Q: A phenylalanine sits among the residues where an antibody Fv is modelled to meet zebrafish mitochondrial glutaredoxin-related protein 5.
The target's glutaredoxin domain is: QKNLEEMVKKDKVVVFMKGTPAQPMCGFSNAVVQILRMHGVDNYASYNVLDDQDVRQGIKTFSNWPTIPQVFFNGEFVGGCDILLQMHQSGDLVEELQKLGIRS
The starting Fv is: VH: EVQLVESGAEVKKPGSSVKVSCKASGDISDFAYNSWVRQAPGQGLEWMGGIFSLLDIINYAQKFQGRVTITADESTSTAYMELSSLRSEDTAVYYCARWDLLGALSLKNKDDMEVWGQGTTVTVSS VL: QSALTQPASVSGSLGQSVTISCTGSSSDIEDLDFFSWYQQHPGKAPNLMIYDTNRPSGVSNRFSGSKSGNTASLTISGLQAEDEADYYCSSEAYNFVLVFGGGTKLTVL

Structure prediction before any mutation:
């Protein structure tokens, strides 16, 4: 889809997920939402891939990552649920969010 | 390898509560989702709820909402399921199951991706 | 209402193949990423046989899983006496909320 480049740059944090942050539709998407919430990140752009199969398939090709959810920082692909879980546990996520100016 | 050991069998009266424990041992991951599944005599498997302690995610099957409480104590690697207002139809074997989210997400075929306890028989009778 | 429907029983002869189906309500299956299949012998806890369409290590290659549309299938080839058991499918219905099918009793003739 031609606007994926615009979509990933919509916000400092962008999440492609199943459902919405208010109502995640799969556990892996919910995990990403909860990780971000635990780090004080409650306001970010999200796209519910269940609403658009072209976006669902397109973002996998765009990021070269086969699964949902997908997280982007400043338009750059960071990872899916597994990467965010590892970054959360290691402390690396705090550093990345500080670089974005979201956390002090 | 991970092992799950559940608490012993219980005989309960209608209207009471039961609390079943599930202790994990071995190479325990921080990324485990702990589920509770029951099976009444001659019946199928019925998911009751689960907890992912790392992220404070707790879910209950709609049928049990309001009667079931699932908790975990990370310091002892033990999960708990408490079912209140017991009735005769709650007579069942109660299983805990644990699956590692990183194993599932990596698509690796690891032996420890999902592990089950031995089951706890709860009998509700007057 | 159960979201997953399985036949109550299937049978097959030693050495042959059998397929067990698991059909979800049409609206939910296409949105789910994973099905799982479990084998349960009497008096024992269930044992994971197939995660989505993948076979965990230690599970015989006689077991395979597939899915199409709202139906997942477990195929057991080269049937052996020990394959006689109950088989359950499960899926994630919503946000770490799981559901099991009603189970299928496999009889090996």
């Amino acid at each position: 889809q031609k606007n994926l480049e615009e979509m990933v740059k919509k916000d400092k944090v962008v999440v492609f997920m199943k459902g919405t942050p208010a109502q995640p539709m799969c556990g892996f998407s919910n995990a990403v939402v909860q990780i971000l919430r635990m780090h004080g990140v409650d306001n970010y752009a999200s796209y519910n891939v269940l609403d658009d199969q072209d976006v669902r398939q397109g973002i996998k090709t765009f990021s070269n990552w086969p699964t949902i959810p997908q997280v982007f920082f400043n338009g750059e692909f960071v990872g899916g649920c597994d990467i965010l879980l590892q970054m959360h546990q290691s402390g690396d996520l705090v550093e990345e969010l500080q670089k974005l100016g979201i956390r002090s | 390898e991970v092992q799950l050991v559940e608490s012993g069998a219980e005989v309960k009266k209608p209207g009471s509560s039961v609390k079943v424990s599930c202790k994990a041992s071995g190479d325990i991951s921080d990324f485990a989702y702990n589920s509770w599944v029951r099976q009444a005599p001659g019946q199928g498997l019925e998911w009751m709820g689960g907890i992912f302690s790392l992220l404070d995610i707790i879910n209950y099957a709609q049928k049990f909402q309001g009667r079931v409480t699932i908790t975990a104590d990370e310091s002892t690697s033990t999960a708990y399921m408490e079912l209140s207002s017991l009735r005769s139809e709650d007579t069942a074997v109660y299983y805990c199951a644990r699956w590692d989210l990183l194993g599932a997400l990596s698509l690796k075929n690891k032996d420890d991706m999902e592990v089950w306890g031995q089951g706890t028989t709860v009998t509700v009778s007057s | 209402q159960s979201a997953l429907t399985q036949p109550a029983s299937v049978s097959g002869s030693l050495g042959q193949s059998v397929t067990i189906s698991c059909t979800g309500s049409s609206s939910d299956i296409e949105d789910l990423d994973f099905f799982s299949w479990y084998q349960q012998h009497p008096g024992k806890a269930p044992n994971l046989m197939i995660y989505d369409t993948n076979r965990p290590s230690g599970v015989s290659n006689r077991f395979s899983g597939s899915k199409s549309g709202n139906t997942a299938s477990l195929t057991i080839s080269g049937l052996q006496a020990e394959d006689e058991a109950d088989y359950y499918c499960s899926s994630e219905a919503y946000n770490f909320v799981l559901v099991f099918g009603g189970g299928t009793k496999l009889t090996v003739l």
How should I read the comparisons?

A: All structures and binding outcomes here are computed, not measured. Numbering runs sequentially along each chain, without an antibody scheme. HC and LC mark the binder's heavy and light chains; unmarked residues, like that phenylalanine, F28, are the target's.

Q: HC D30 hydrogen-bonds to Q89, and HC L101 rests against F28 and L85. HC D30->S + HC L101->I binds about like the start: true or false?

A: False; it is predicted to bind better and becomes the incumbent. Serine keeps the bond, while isoleucine only grazes both partners, so the contacts don't explain the gain.

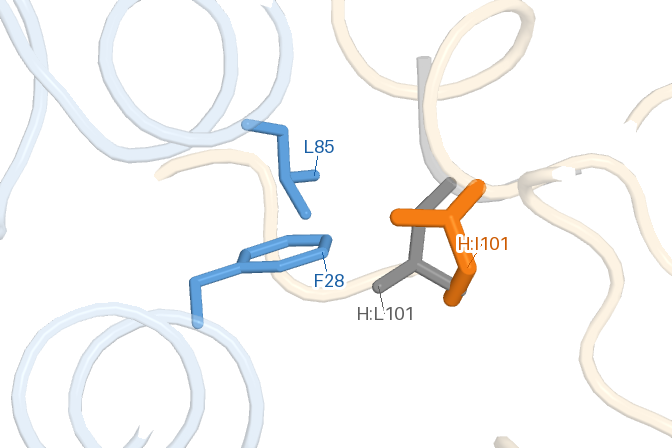
HC L101->I, with the old side chain gray, the new one orange, and target F28 and L85 blue. Each close-up shows one of several predicted models, with close polar atoms joined by dashes; only those that persist from model to model count as bonds in the text.

Q: HC S30 bonds to Q89, and HC L102 touches D82 and Q86. Does HC S30->D + HC L102->Y damage the interface?

A: No, predicted binding benefits, and both changes carry forward. Tyrosine adds a hydrogen bond to Q86, and aspartate both bonds to and lies against Q89. Either may help.

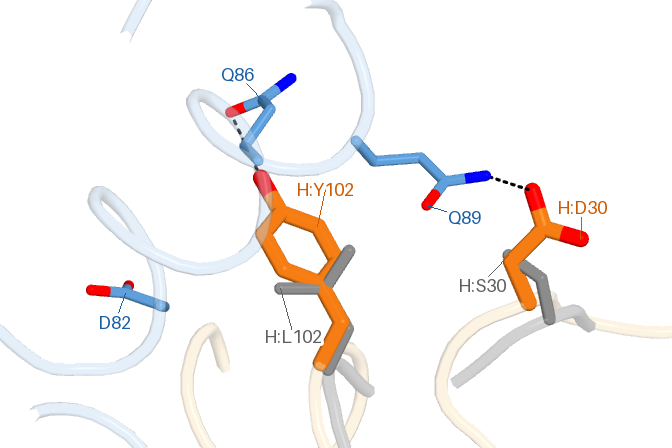
HC L102->Y + HC S30->D near D82, Q86 and Q89.

Q: HC Y102 meets D82 and Q86, LC F34 touches F28, LC Y94 grazes M25, and HC I58 has no lasting contact. Keep or cut HC I58->T + HC Y102->L + LC F34->L + LC Y94->F?

A: Indifferent; predicted binding is flat, so the incumbent stays. HC L102 loses the hydrogen bond but reaches L85, perhaps an even trade.

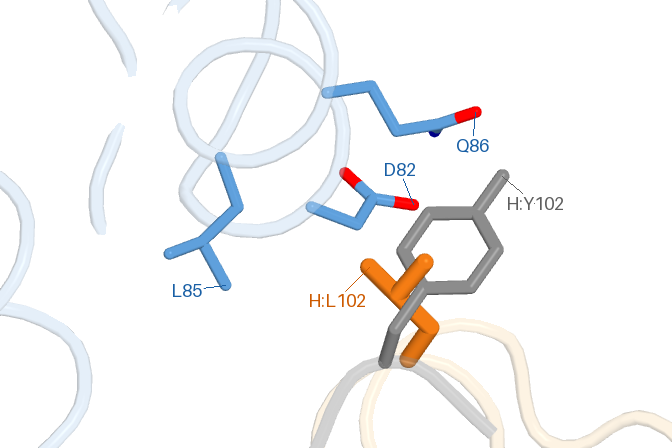
HC Y102->L near D82, L85 and Q86.

Q: HC D30 meets Q89, HC F52 touches L85, HC L54 touches H88, and HC L55 covers A31, Q34, I35 and L85. True or false: HC D30->S + HC F52->M + HC L54->Y + HC L55->Q matters little.

A: False; predicted binding deteriorates greatly, and the candidate cannot be placed reliably. Polar glutamine may suit that largely hydrophobic patch poorly, but no change is isolated.

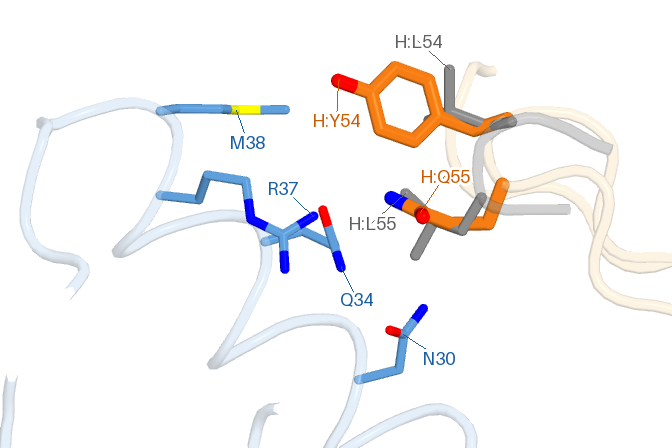
HC L55->Q + HC L54->Y near Q34, R37 and M38, with the old binder overlaid on the new pose.

Q: LC D33 forms a salt bridge with K18 and touches F28; LC F96 lies on G27. Does LC D33->E + LC F96->W help or harm?

A: Neither, really, in the prediction. Glutamate keeps the bridge but leaves F28, which tryptophan picks up, possibly balancing out.

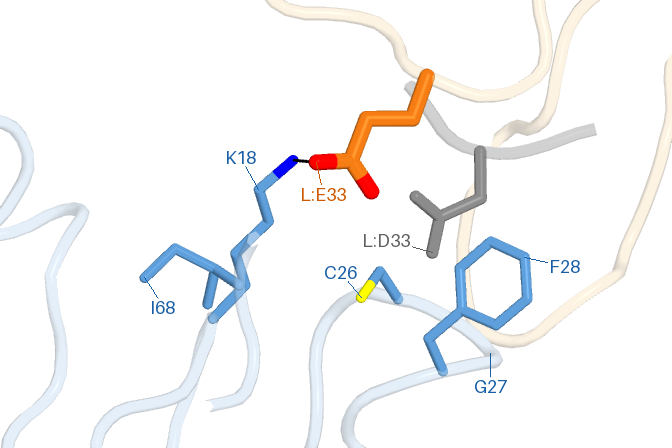
LC D33->E near K18 and F28.

Q: HC L55 covers the I35 patch, HC Y102 meets D82 and Q86, HC S106 grazes D82, and LC D31 engages K18 and R56. Claim: HC L55->V + HC Y102->S + HC S106->K + LC D31->W matches the incumbent.

A: False; modelled binding is worse. Valine loses Q34 and L85, serine loses Q86, and tryptophan swaps its predecessor's polar contacts for M25. Any of these could contribute.

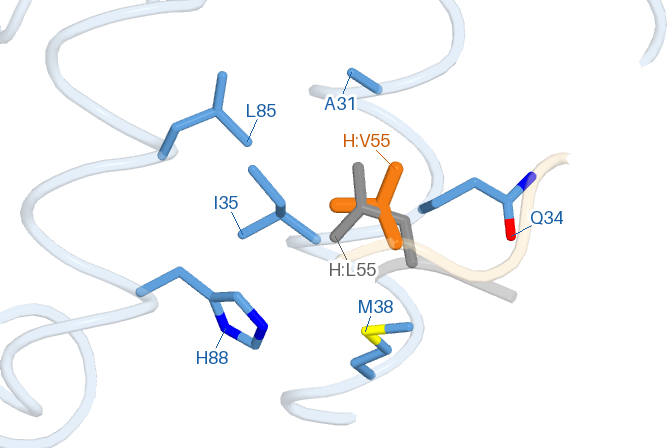
HC L55->V near A31, Q34, I35 and L85.

Q: HC K110 has no stable target partner, and LC F96 touches G27. Is HC K110->L + LC F96->W damaging?

A: No, binding is expected to hold, and the incumbent stands. Tryptophan again reaches F28, but losses elsewhere may offset that.

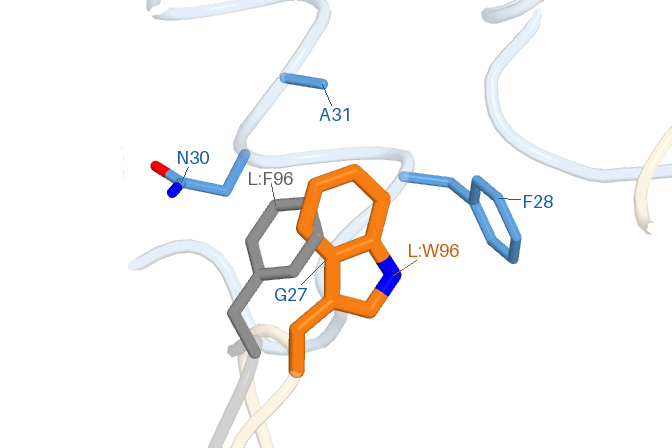
LC F96->W near G27 and F28.

Q: LC D33 meets K18 and F28, while framework LC Y51 makes no persistent contact. Your call on LC D33->E + LC Y51->L?

A: Cut; predicted binding worsens sharply, although glutamate bridges K18 and R56. Since glutamate is tolerated earlier, I suspect the tyrosine supports the binding loops.

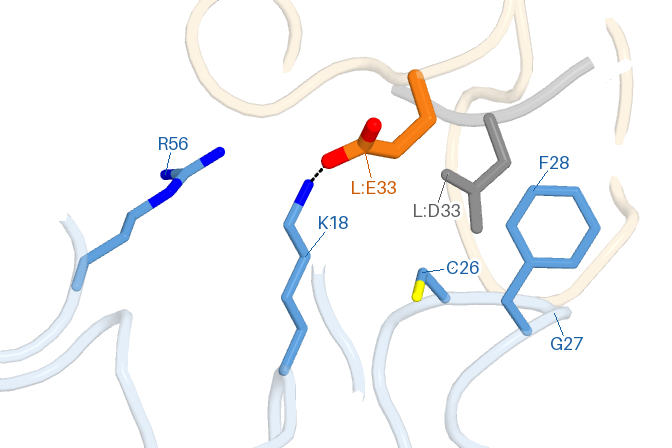
LC D33->E near K18, F28 and R56.

Q: LC D33 pairs with K18, and both it and LC F34 touch F28. True or false: LC D33->A + LC F34->L makes little difference.

A: False; computed binding falls steeply. Leucine retains F28, but alanine has no lasting partner. Losing the salt bridge plausibly hurts in this setting.

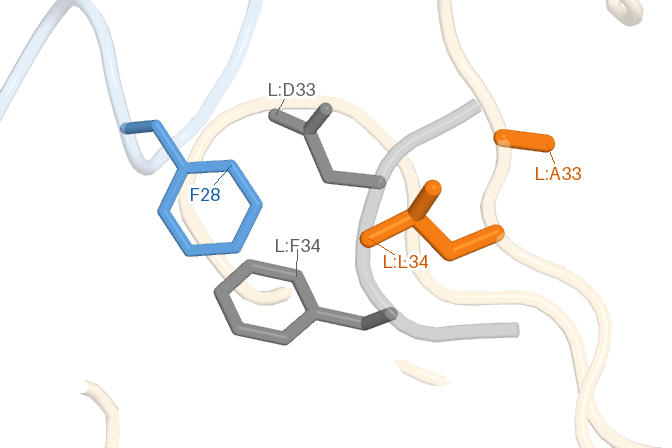
LC D33->A + LC F34->L near F28, with the old binder overlaid on the new pose.

Q: HC D30 bonds to Q89, and HC Y102 meets D82 and Q86. Plainly, does HC D30->Q + HC Y102->K help or harm?

A: It harms predicted binding badly. Glutamine keeps the Q89 bond, but lysine merely touches Q86 and forms no bridge with D82. An opposite charge nearby is apparently not enough.

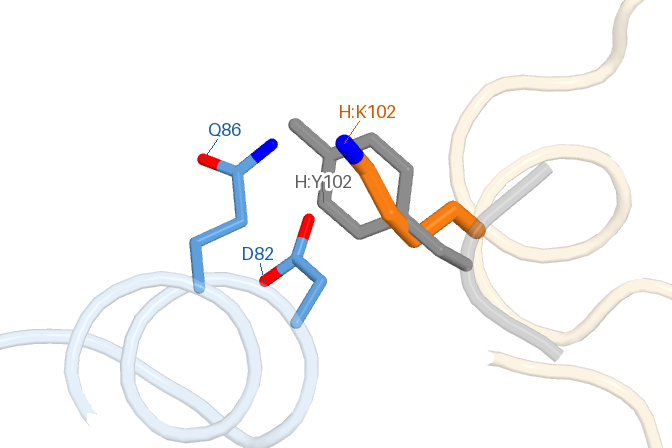
HC Y102->K near D82 and Q86.

Q: HC Y102 meets D82 and Q86, LC D33 meets K18 and F28, LC F34 touches F28, and LC F96 touches G27. Claim: HC Y102->L + LC D33->A + LC F34->L + LC F96->W roughly equals the incumbent.

A: True, by prediction, so it isn't adopted. LC A33 and LC L34 sit idle, HC L102 keeps D82, and tryptophan adds F28. One or both of the last two seem to compensate for the otherwise costly pair.

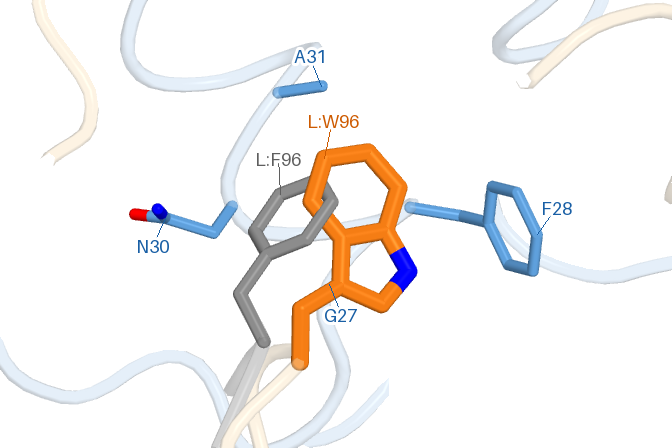
LC F96->W beside G27, F28, N30 and A31.

Q: LC D33 meets K18 and F28; LC F35 has no regular target contact. Would LC D33->E + LC F35->L damage the interface?

A: Yes, modelled binding probably suffers. Glutamate bridges K18, R56 and K60, yet several HC contacts disappear. The phenylalanine may help shape the binder.

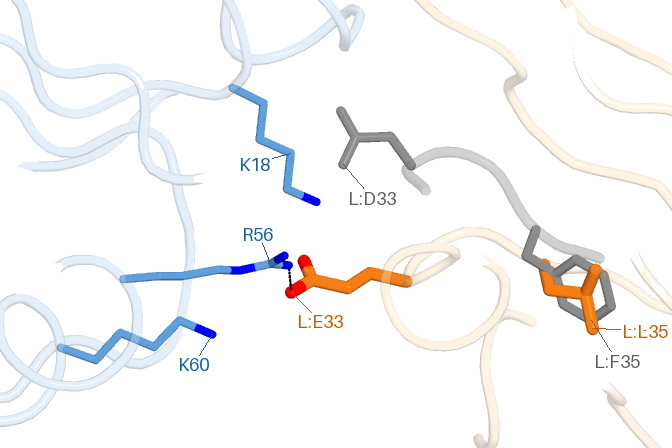
LC D33->E + LC F35->L with K18, R56 and K60, the old binder overlaid on the new pose.

Q: HC I57 leans on Q34, and LC D33 meets K18 and F28. Keep or cut HC I57->M + LC D33->L?

A: Cut; predicted binding is probably weaker. Methionine adds N30 and A31, while leucine touches K18 and C26. The missing charge pair may outweigh the added packing.

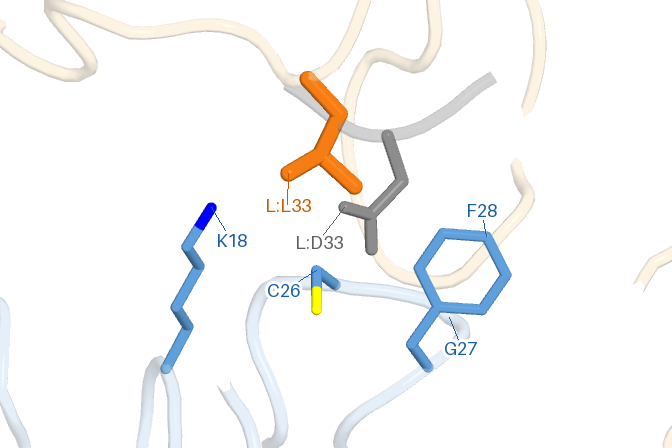
LC D33->L near K18 and C26.

Q: HC D30 meets Q89, and HC I57 touches Q34. True or false: HC D30->N + HC I57->H hardly alters binding.

A: False; predicted binding deteriorates severely. Asparagine preserves the Q89 contacts, but histidine bonds to N30, and HC F52 and HC L55 lose L85. Their loop may be displaced.

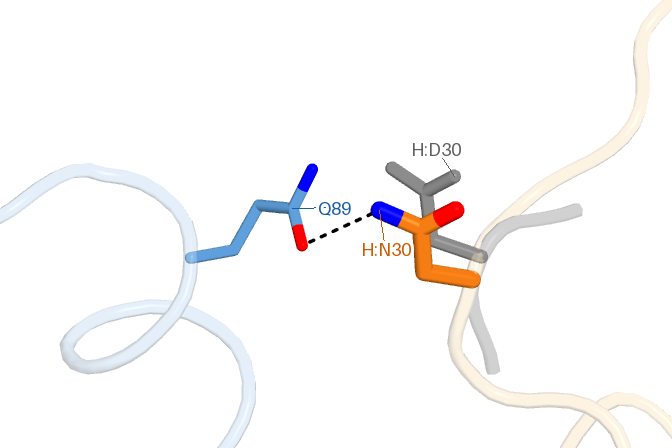
HC D30->N near Q89.

Q: HC F52 touches L85, and LC N95 hydrogen-bonds to N30 and, backbone to backbone, M25. Does HC F52->Y + LC N95->V help or harm?

A: It harms computed binding greatly, leaving no trustworthy arrangement. Valine's side chain cannot hydrogen-bond, and tyrosine adds a hydroxyl at a hydrophobic contact; either could be responsible.

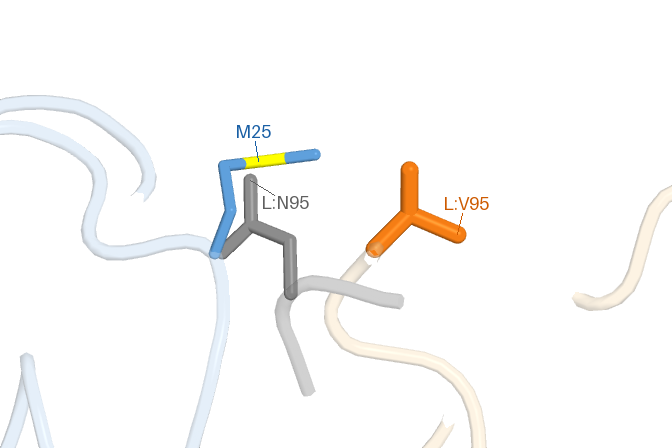
LC N95->V near M25, with the old binder overlaid on the new pose.

Q: LC D33 meets K18 and F28, LC F96 touches G27, and LC I29 and LC L98 lack stable contacts. Claim: LC I29->L + LC D33->E + LC F96->W + LC L98->F ties with the incumbent.

A: False; this candidate is predicted to bind slightly better and takes over. Glutamate bridges K18, R56 and K60, and tryptophan spans G27 and F28. That pair alone is neutral, so the other changes may help indirectly.

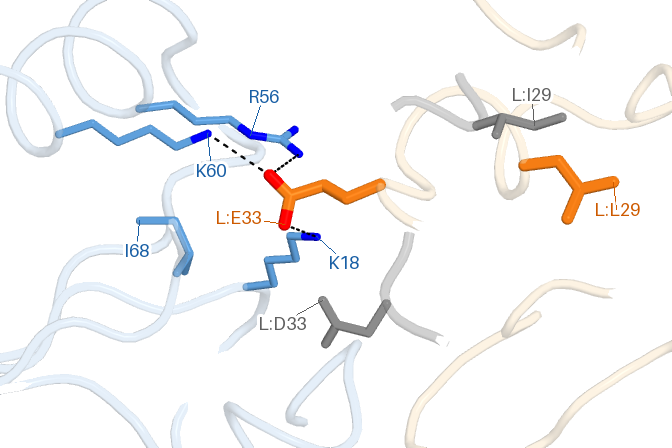
LC D33->E + LC I29->L with K18, R56 and K60, the old binder overlaid on the new pose.

Q: HC D30 bonds to Q89, HC F31 touches L85 and Q89, HC W99 touches F28, and HC Y102 meets D82 and Q86. Does HC D30->S + HC F31->V + HC W99->L + HC Y102->L do damage?

A: Yes, binding is expected to suffer. Serine and valine keep their partners, but HC L99 misses F28, and HC L102 touches L85 and Q86 without bonding. Shedding so much aromatic surface may loosen the fit.

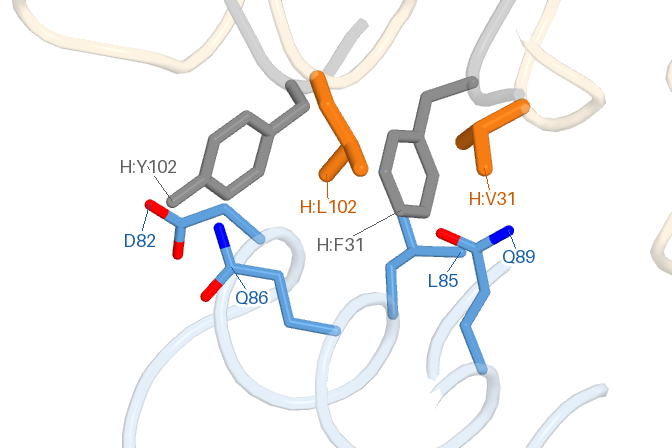
HC Y102->L + HC F31->V near D82, L85, Q86 and Q89.

Q: LC E33 bridges K18, R56 and K60; LC E92 touches C26 and bonds to the G27 backbone. Your call on LC E33->D + LC E92->M?

A: Indifferent; modelled binding is level, and the incumbent remains. Aspartate bridges only K18, while methionine settles against F28, perhaps compensating.

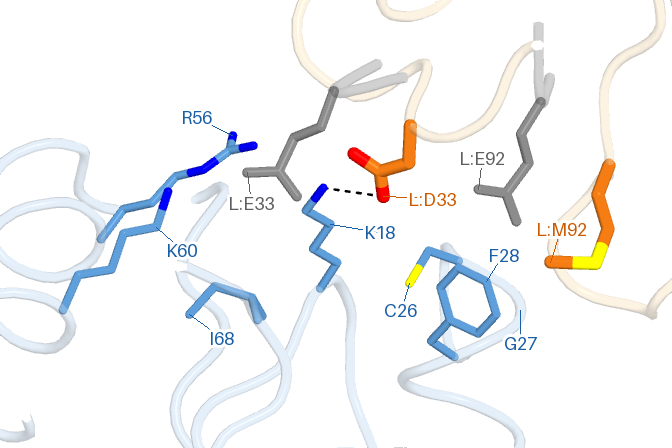
LC E33->D + LC E92->M near K18, F28, R56 and K60.

Q: Which design comes out best overall?

A: The one carrying HC L101->I + HC L102->Y + LC I29->L + LC D33->E + LC F96->W + LC L98->F. It is predicted to bind far better than the start, with a confidently modelled interface.
Its sequence is: VH: EVQLVESGAEVKKPGSSVKVSCKASGDISDFAYNSWVRQAPGQGLEWMGGIFSLLDIINYAQKFQGRVTITADESTSTAYMELSSLRSEDTAVYYCARWDIYGALSLKNKDDMEVWGQGTTVTVSS VL: QSALTQPASVSGSLGQSVTISCTGSSSDLEDLEFFSWYQQHPGKAPNLMIYDTNRPSGVSNRFSGSKSGNTASLTISGLQAEDEADYYCSSEAYNWVFVFGGGTKLTVL

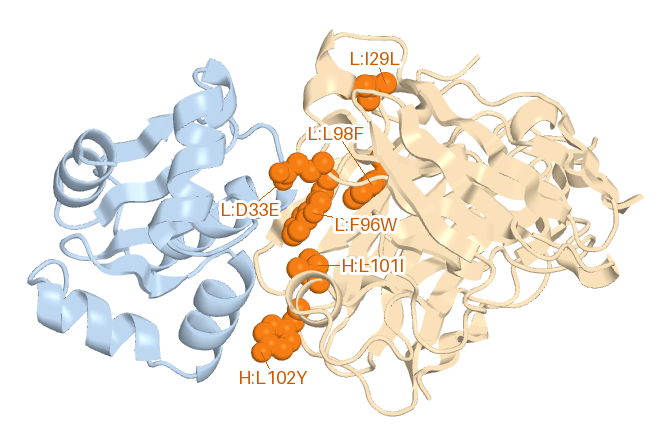
The whole complex, target pale blue and binder pale orange, with side chains that differ from the start as orange spheres.

Q: What does this target want from a binder?

A: The predictions favor hydrophobic side chains around F28, here HC W99, HC I101, HC L105 and LC W96, and across A31, I35 and L85, here HC F31, HC F52 and HC L55. They favor hydrogen-bonding partners too: HC D30 for Q89, LC N95 for N30, and HC Y102 for Q86, though leucine sometimes serves there. An acid at LC 33 suits the basic K18, R56 and K60, without being indispensable.

They argue against making HC 52, HC 55 or HC 57 more polar, putting serine or lysine at HC 102, and trimming LC Y51 or probably LC F35 just because they lack target contacts. Each warning is an inference from changes made together.